Design review of an antibody Fv against a nucleotidyltransferase

The target was a nucleotidyltransferase, or possibly one domain of it, and the binder was an antibody Fv with a heavy and a light chain.

Target sequence: MERLRQRYEDAKRALKTLEEVINEPYSLVVRDATIQRFEYTFEAVWKFLREYLRNKEGIICNSPKSCFRETFGLGFLKEEEAAEFLEMTDRRNETSHTYKEEVAQLIYSKTKGYFFLMQNLVNKLVDKL

Starting design: VH: QVQLQESGPGLVAPSQSLSITCTVSGFSLRRFTVNWVRQPPGKGLEWLGMIHSNGNTNYNSALKSRLSISKDNSKSQVFLKMNSLHTDDTARYYCARSFLGALIYWGQGTTLTVSS VL: DIVLTQSPASLSASVGETVTITCRASGNPDKYLAWYQQKQGKSPQLLVYYTSIFEDGVPSRFSGSGSGTQYSLKINSLQPDDFGSYYCQHGDYNSWTFGGGTKLEIK

Predicted starting complex, target first:
Amino acid sequence: MERLRQRYEDAKRALKTLEEVINEPYSLVVRDATIQRFEYTFEAVWKFLREYLRNKEGIICNSPKSCFRETFGLGFLKEEEAAEFLEMTDRRNETSHTYKEEVAQLIYSKTKGYFFLMQNLVNKLVDKL
Amino acid sequence: QVQLQESGPGLVAPSQSLSITCTVSGFSLRRFTVNWVRQPPGKGLEWLGMIHSNGNTNYNSALKSRLSISKDNSKSQVFLKMNSLHTDDTARYYCARSFLGALIYWGQGTTLTVSS
Amino acid sequence: DIVLTQSPASLSASVGETVTITCRASGNPDKYLAWYQQKQGKSPQLLVYYTSIFEDGVPSRFSGSGSGTQYSLKINSLQPDDFGSYYCQHGDYNSWTFGGGTKLEIK
């Protein structure tokens, strides 16, 4: 309830910052900012999901992938969307390796799609509140 | 946390029937599919069948005539029954929860020996 | 329906080496291809599924790849704990199947 609302506000704020950068023209500075905003947006979104599952569904999950599997089990995600969130988790885990050009470029190339997946999930969870 | 645990008779005579129970915790059988897999001593893994969240079942076509999988959602139990046992059915039997075409959570397995 | 042909059946390698195990499918598994490790006397443990998605806790020296009917598991810089048996697997709504296995032994 209070913690769930705070997690939602954090996720909403983080998604806003990511939205602002994903349509900017490419530059190395924009790419770096996009990856950083993806990183903390992913963290805020999955922590909101974890609190939602605990508070509203009585489900305990302690990793992003376990939470996304439970979310699929509840019917909030189609199988393809669940696969994309698991793949996104692997890309999030690789953000510490963006000094490698191919890693940075891969994450950047997918971030716009990830934004829409995360925004859609947050909207679905809020609708059930 | 998600857990699966198999329990069965251990030793059964040929031509008789097997019944193994998988007791699950940390998730609802109404929401997830459970699979059965066996492994004969020193051999590879063999898929036996599954029961979907909605209760539909699918079986390994080679074993289908001898297998039956059912569940009790309220007791969190999945049941494997196999008829007309042969010594070749000697194996370790596992239940496992599936997701995205894979088996993520496995029980520890229970050993069945088919012997006179 | 789908048959998985796993190779090699056995493999000897030293700690620190890189190895690749392959899995060929008789029909297109649509990325539904998983890899398991099994230590002697233990339950199988999922490493990679949906071709390349890591299970929690799996070291990054493991990687899965593939497309069409050809799939592989790569293990960089083998550690002592990596020796055991490896299986590929495909599953859909109707049926599941495992490859024949690969026994990875210390040289």
């Amino acid at each position: 309830m209070e913690r769930l609302r705070q997690r939602y506000e954090d996720a909403k704020r983080a998604l806003k910052t990511l939205e602002e950068v994903i349509n900017e023209p490419y530059s190395l500075v924009v790419r770096d900012a996009t990856i950083q905003r993806f990183e903390y947006t992913f963290e805020a979104v999955w922590k909101f999901l974890r609190e939602y599952l605990r508070n509203k569904e009585g489900i305990i999950c302690n990793s992003p992938k376990s939470c996304f599997r439970e979310t699929f089990g509840l019917g909030f995600l189609k199988e393809e969307e669940a696969a994309e969130f698991l793949e996104m988790t692997d890309r999030r885990n690789e953000t510490s390796h963006t000094y490698k050009e191919e890693v940075a470029q891969l994450i950047y190339s997918k971030t716009k799609g990830y934004f829409f997946l995360m925004q859609n999930l947050v909207n679905k969870l809020v609708d059930k509140l | 946390q998600v857990q699966l645990q198999e329990s069965g008779p251990g030793l059964v005579a040929p031509s008789q029937s097997l019944s193994i129970t998988c007791t699950v915790s940390g998730f609802s059988l109404r929401r997830f599919t459970v699979n059965w897999v066996r492994q004969p001593p020193g051999k590879g893994l063999e898929w036996l069948g599954m029961i979907h969240s909605n209760g539909n079942t699918n079986y390994n076509s080679a074993l289908k005539s001898r297998l039956s999988i059912s569940k009790d959602n309220s007791k969190s139990q999945v049941f494997l029954k196999m008829n007309s046992l042969h010594t070749d059915d000697t194996a370790r039997y596992y239940c496992a929860r599936s997701f995205l075409g894979a088996l993520i959570y496995w029980g520890q397995g229970t050993t069945l020996t088919v012997s006179s | 329906d789908i048959v998985l042909t796993q190779s090699p059946a056995s493999l000897s390698a030293s700690v620190g080496e890189t190895v690749t195990i392959t899995c060929r499918a008789s029909g297109n598994p649509d990325k539904y291809l998983a890899w398991y490790q099994q230590k002697q006397g233990k339950s199988p443990q999922l490493l990679v599924y949906y071709t390349s998605i890591f299970e929690d806790g799996v070291p990054s020296r493991f990687s899965g790849s593939g497309s069409g009917t050809q799939y592989s598991l790569k293990i960089n810089s083998l550690q002592p704990d990596d020796f055991g048996s490896y299986y590929c697997q495909h599953g859909d709504y109707n049926s599941w199947t495992f490859g024949g296995g690969t026994k990875l032994e210390i040289k």

The site was a mostly helical surface running from about Asn62 to Asp90 of the target. It mixed charged residues (Lys65, Arg69, Glu70, Glu79, Asp90) with nonpolar ones (Phe72, Gly73, Leu74, Ala82, Ala83, Leu86). Binder residues are marked heavy or light and numbered sequentially along each chain, without an antibody numbering scheme. All structures and binding outcomes here were computed, and none was measured. Each variant was built on the baseline, meaning the best design up to that point.

1. Heavy Arg97 was changed to Tyr and heavy Phe99 to Pro, both in CDR-H3. The arginine had formed a salt bridge with target Glu70 while lying near the like charge of Arg69. The phenylalanine had rested against target Arg69, Phe72, Ala82 and Leu86. After these edits, the binder was predicted to hold the target far more loosely than the starting design did, and it had no reliable placement. Losing a charge pair and a broad nonpolar contact together was a plausible cause, and proline may also have distorted the loop.

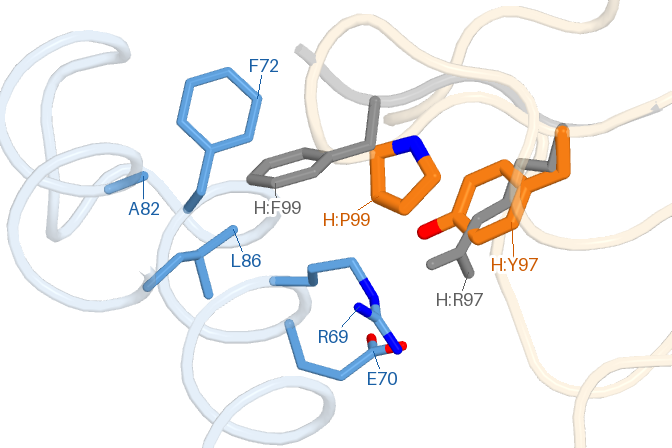
Heavy Phe99 to Pro and Arg97 to Tyr are overlaid on the earlier pose near target Arg69, Glu70, Phe72, Ala82 and Leu86, with old side chains gray, new ones orange and target residues blue. The close-ups each come from a single predicted structure, whose polar contacts are dashed; the text goes by what most predictions agree on, which may be fewer bonds.

2. The edits were heavy Arg31 to Asn, heavy Phe99 to Met and light Phe54 to Leu. Heavy Arg31 had touched target Gly73 and Leu74, and heavy Phe99 had covered the patch from Arg69 to Leu86. Light Phe54 had made backbone hydrogen bonds with target Lys65 and Asp90 and leaned on Asp90. Under this variant, the predicted interaction was favoured, and it became the baseline. Heavy Asn31 kept only target Gly73, heavy Met99 kept Arg69 and Phe72, and light Leu54 kept the backbone bonds. The unedited heavy Phe32 gained contact with target Arg69. Slimmer side chains may have let the loops settle better, but no single edit could be credited.

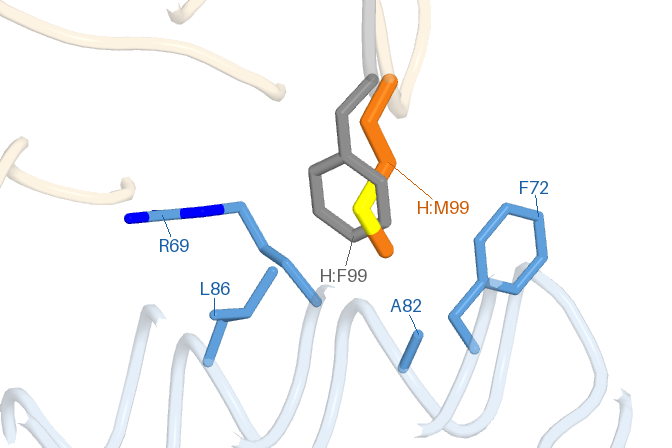
Heavy Phe99 to Met is shown with target Arg69, Phe72, Ala82 and Leu86.

3. Light Pro29 was changed to Ala in CDR-L1, with light Tyr93 to Asp and light Asn94 to Ser in CDR-L3. None had been in steady contact with the target. Relative to the baseline, the edits made the predicted interaction stronger, and all three were carried forward. The new residues also stayed clear of the target, so contacts did not explain the gain.

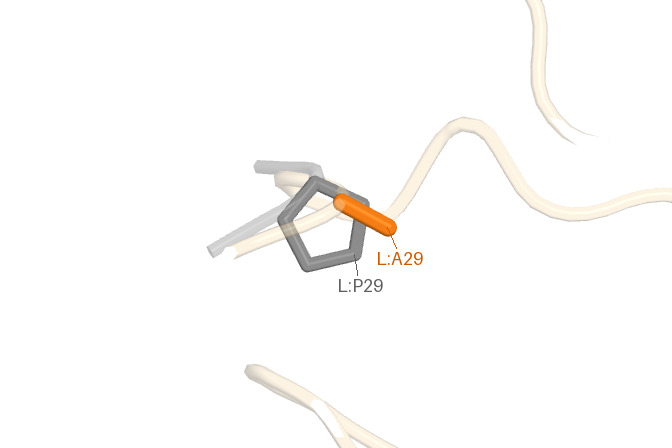
Light Pro29 to Ala is shown, with no target residue near enough to draw.

4. The edits were heavy Phe27 to Thr, heavy Phe32 to Ile and heavy Tyr105 to Asn. Heavy Phe27 had only grazed target Glu70, heavy Phe32 had lain against Arg69, Glu70 and Gly73, and heavy Tyr105 had hydrogen-bonded to Arg69. The variant's predicted affinity sank far below the baseline, and no dependable complex emerged. Three rings had given way to smaller groups, which probably left this stretch of helix poorly covered.

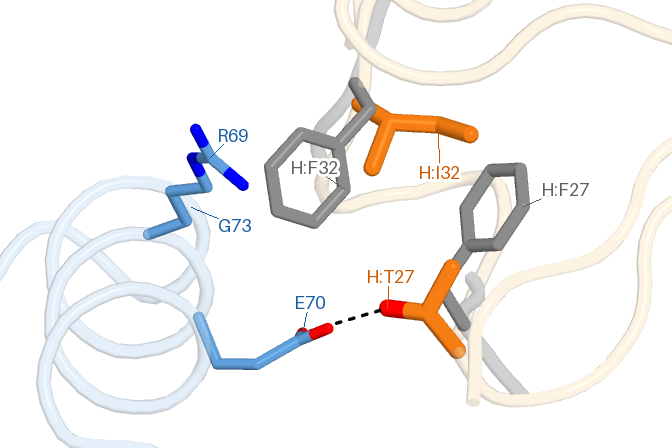
Heavy Phe32 to Ile and Phe27 to Thr are shown with target Arg69, Glu70 and Gly73.

5. Heavy Met99 was changed to Glu, light Ile53 to Lys and light Asp56 to Tyr. The methionine had touched target Arg69 and Phe72, and the isoleucine Leu86. The aspartate had hydrogen-bonded to target Ser63, touched Lys65 and formed a salt bridge with Arg69. After these edits, the modelled hold on the target was much looser than the baseline's, and the binder's position was uncertain. Charges now stood at two nonpolar contacts and a salt bridge partner was gone, any of which could have been costly.

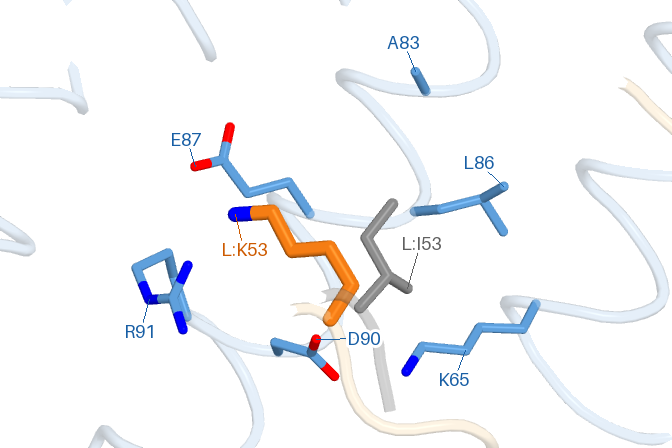
Light Ile53 to Lys is overlaid on the earlier pose near target Lys65, Ala83, Leu86, Glu87, Asp90 and Arg91.

6. The edits were heavy Met99 to Tyr, light Tyr49 to Asp and light Leu54 to Asp. Heavy Met99 had sat against target Arg69 and Phe72, and light Tyr49, a framework residue, against Leu86. Light Leu54 had bonded through the backbone with target Lys65 and Asp90. Under this variant, binding was predicted to be strongly disfavoured, with no convincing pose. An aspartate would cover target Leu86 poorly, and another near Asp90 might be repelled, though neither effect was isolated.

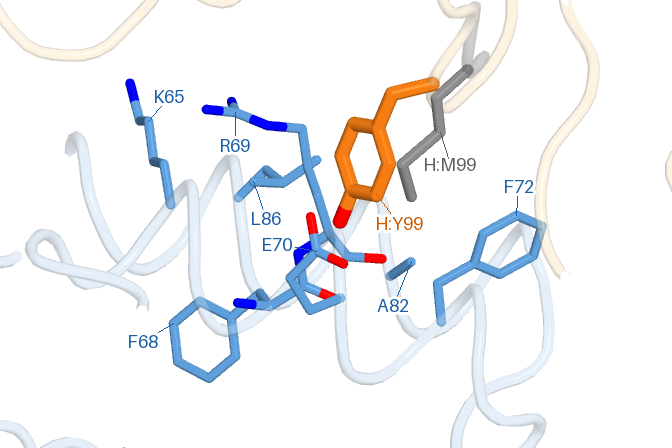
Heavy Met99 to Tyr is overlaid on the earlier pose near target Lys65, Arg69, Phe72, Ala82 and Leu86.

7. Heavy Arg97 was changed to Leu, heavy Leu100 to Lys and light Tyr50 to Trp. The arginine had paired with target Glu70, the leucine had touched Glu79 and Ala83, and the tyrosine had also touched Ala83. Relative to the baseline, the edits made the computed interaction much weaker, and the binder could not be placed reliably. Leucine could not replace the salt bridge, and the longer lysine and bulkier tryptophan may have crowded target Ala83.

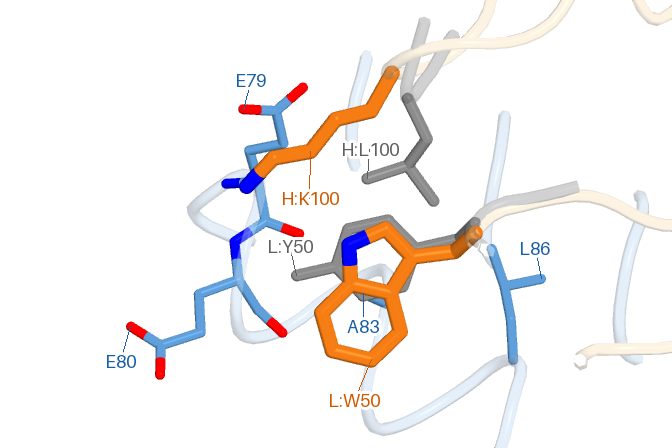
Heavy Leu100 to Lys and light Tyr50 to Trp are overlaid on the earlier pose near target Glu79, Glu80, Ala83 and Leu86.

8. The edits were heavy Phe27 to Leu, light Tyr49 to Ser and light Tyr50 to Val. The phenylalanine had brushed target Glu70, while the tyrosines had covered Leu86 and Ala83 respectively. The variant's expected affinity fell well below the baseline, and its pose was unresolved. Serine and valine were probably too short to cover the nonpolar face of that helix.

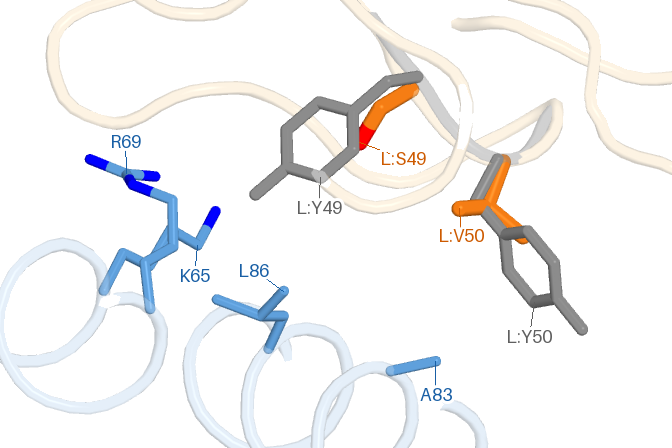
Light Tyr49 to Ser and Tyr50 to Val are overlaid on the earlier pose near target Lys65, Arg69, Ala83 and Leu86.

9. Heavy Asn31 was changed back to Arg, and heavy Phe32 to Tyr. The asparagine had touched target Gly73, and the phenylalanine Arg69, Glu70 and Gly73. After these edits, the binder was predicted to hold on far more loosely than the baseline did. Heavy Arg31 hydrogen-bonded to the backbone of target Gly73 and touched Leu74. Heavy Tyr32 hydrogen-bonded to target Glu70 and kept Gly73, but no longer packed against Arg69 or Glu70. The new bonds may not have repaid the lost packing and the cost of stripping water from polar groups.

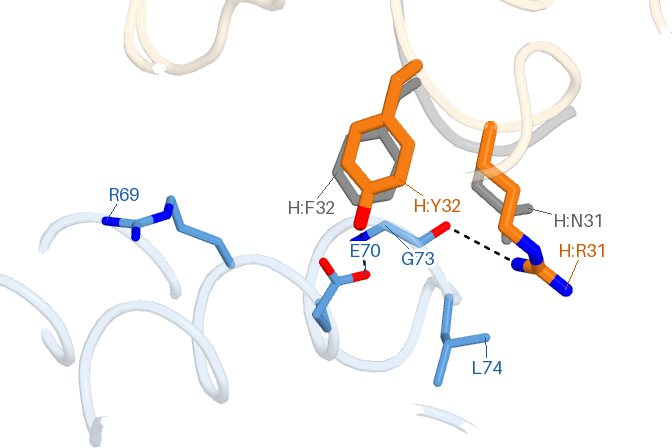
Heavy Phe32 to Tyr and Asn31 to Arg are shown with target Arg69, Glu70, Gly73 and Leu74.

10. The edits were heavy Arg97 to Phe, heavy Leu100 to Val and light Tyr49 to Phe. These residues had supplied, in order, the salt bridge to target Glu70, contact with Glu79 and Ala83, and contact with Leu86. Under this variant, the modelled interaction was heavily disfavoured. Heavy Phe97 made no lasting contact. Heavy Val100 touched target Ala83 and made a backbone hydrogen bond with Glu79, and light Phe49 still covered Leu86. Elsewhere, heavy Phe32 came off target Glu70, and the hydrogen bonds from heavy Tyr105 to Arg69 and light Tyr32 to Glu79 disappeared. Every variant lacking heavy Arg97 had fared badly, suggesting an anchoring role, though it was never edited alone.

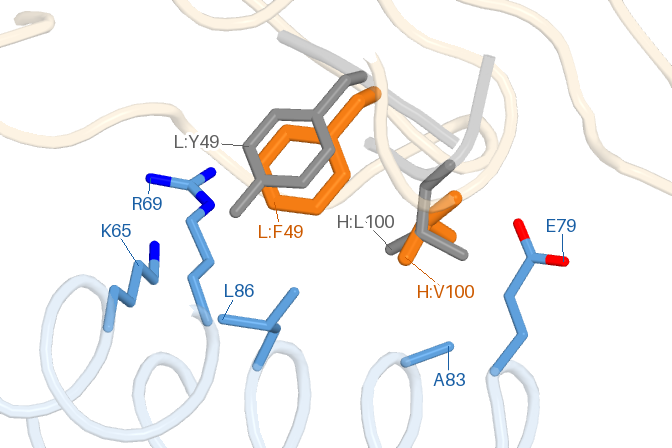
Heavy Leu100 to Val and light Tyr49 to Phe are shown with target Lys65, Arg69, Glu79, Ala83 and Leu86.

11. Heavy Met99 was changed back to Phe, heavy Ile104 to Leu and light Ile53 to Leu. The methionine had touched target Arg69 and Phe72, heavy Ile104 had touched Arg69, and light Ile53 had touched Leu86. Relative to the baseline, these edits made predicted binding much weaker and left no trustworthy pose. All three kept a nonpolar character, and the starting design had accommodated heavy Phe99. Side-chain shape may have mattered, but the cause remained unclear.

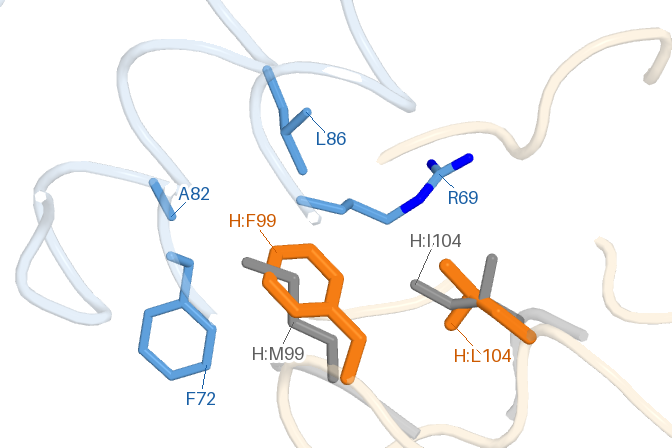
Heavy Met99 to Phe and Ile104 to Leu are shown with target Arg69, Phe72, Ala82 and Leu86.

12. Heavy Asn31 to Arg and heavy Phe32 to Tyr were combined with light Leu54 to Arg. The heavy pair had lain around target Gly73, and the leucine had made backbone bonds with Lys65 and Asp90. The variant's computed affinity dropped far below the baseline. Heavy Arg31 bonded to the backbone of target Gly73 and Leu74, and heavy Tyr32 to that of Arg69, while heavy Arg97 moved away from Arg69. Light Arg54 kept the bond to target Lys65, lost the one to Asp90, and formed a salt bridge with Glu94 near the like charge of Arg91. The heavy pair had already done poorly in variant 9 and may have been enough to cause this loss.

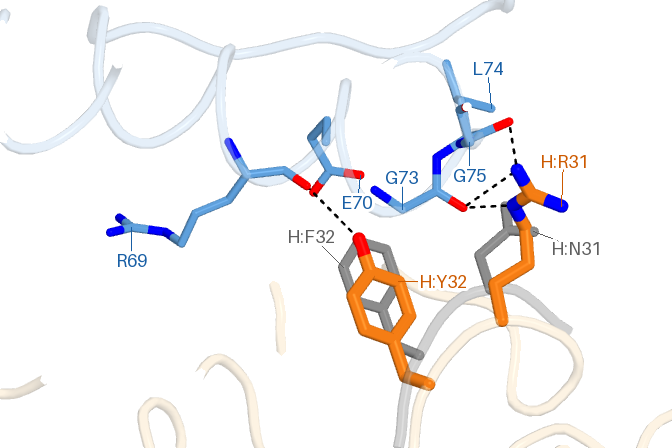
Heavy Phe32 to Tyr and Asn31 to Arg are shown with target Arg69, Glu70, Gly73, Leu74 and Gly75.

13. Heavy His52 and heavy Ser53, both in CDR-H2, were changed to Lys. Neither had touched the target consistently. After these edits, the binder was predicted to hold on more tightly than the baseline did, and the variant took its place. Neither lysine made a steady contact. Longer-range attraction to acidic target residues was possible, but the contacts offered no explanation.

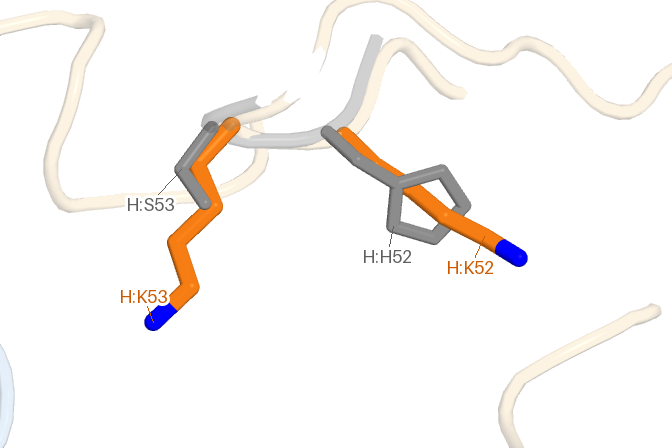
Heavy Ser53 to Lys and His52 to Lys are shown, with no target residue near enough to draw.

14. The edits were heavy Phe27 to Lys and light Tyr49 to Leu. The phenylalanine had scarcely reached target Glu70. The tyrosine had covered target Leu86 and, in this baseline, also hydrogen-bonded to Arg69. Under this variant, the predicted interaction was strongly disfavoured. Heavy Lys27 formed a salt bridge with target Glu70, but light Leu49 only grazed Arg69 and Leu86. Heavy Phe32 lost its packing against target Arg69, Glu70 and Gly73. Heavy Phe27 may have been supporting CDR-H1, although the loss of the tyrosine could also have been responsible.

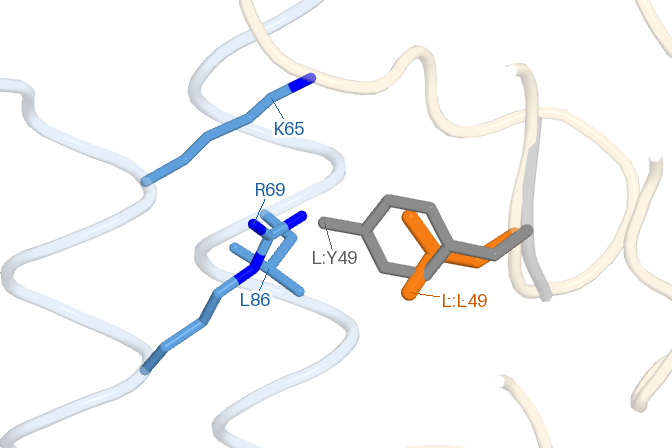
Light Tyr49 to Leu is shown with target Lys65, Arg69 and Leu86.

The best design overall was variant 13, which carried the edits of variants 2 and 3 along with its own. It was predicted to bind far better than the starting design, with a confidently modelled interface.

Final design: VH: QVQLQESGPGLVAPSQSLSITCTVSGFSLRNFTVNWVRQPPGKGLEWLGMIKKNGNTNYNSALKSRLSISKDNSKSQVFLKMNSLHTDDTARYYCARSMLGALIYWGQGTTLTVSS VL: DIVLTQSPASLSASVGETVTITCRASGNADKYLAWYQQKQGKSPQLLVYYTSILEDGVPSRFSGSGSGTQYSLKINSLQPDDFGSYYCQHGDDSSWTFGGGTKLEIK

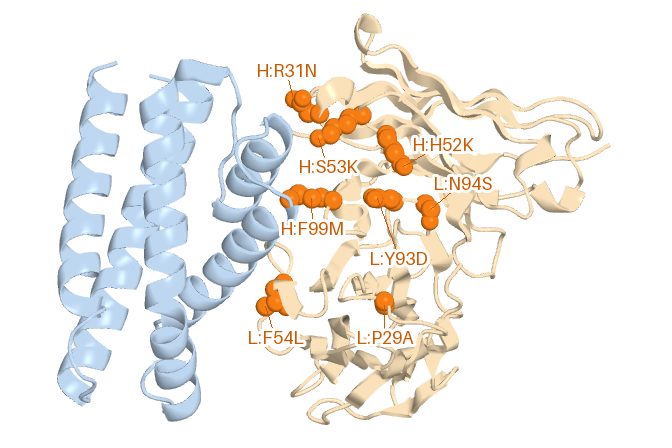
The whole final complex is shown with the target pale blue, the binder pale orange and the side chains that differ from the start as orange spheres.

The predictions favoured a binder built around target Arg69 and Glu70. Arg69 took salt bridges from light Glu55 and Asp56, hydrogen bonds from heavy Tyr105 and light Tyr49, and nonpolar cover from heavy Phe32, Met99 and Ile104. Glu70 paired with the positive charge of heavy Arg97. Along target Ala83 and Leu86, the preferred side chains were aliphatic at heavy Leu100 and light Ile53, and aromatic at light Tyr49 and Tyr50. At the edges, light Tyr32 hydrogen-bonded to target Glu79, and light Leu54 made backbone bonds with Lys65 and Asp90.

The predictions argued against removing heavy Arg97, shrinking the aromatic residues (including heavy Phe27), placing charges at nonpolar contacts, and pairing heavy Arg31 with Tyr32. Extra polar bonds did not compensate when packing was lost, while edits to loop positions outside the contact surface twice improved predicted binding. Because edits always came in groups, these preferences are firmer for the combinations than for any single residue.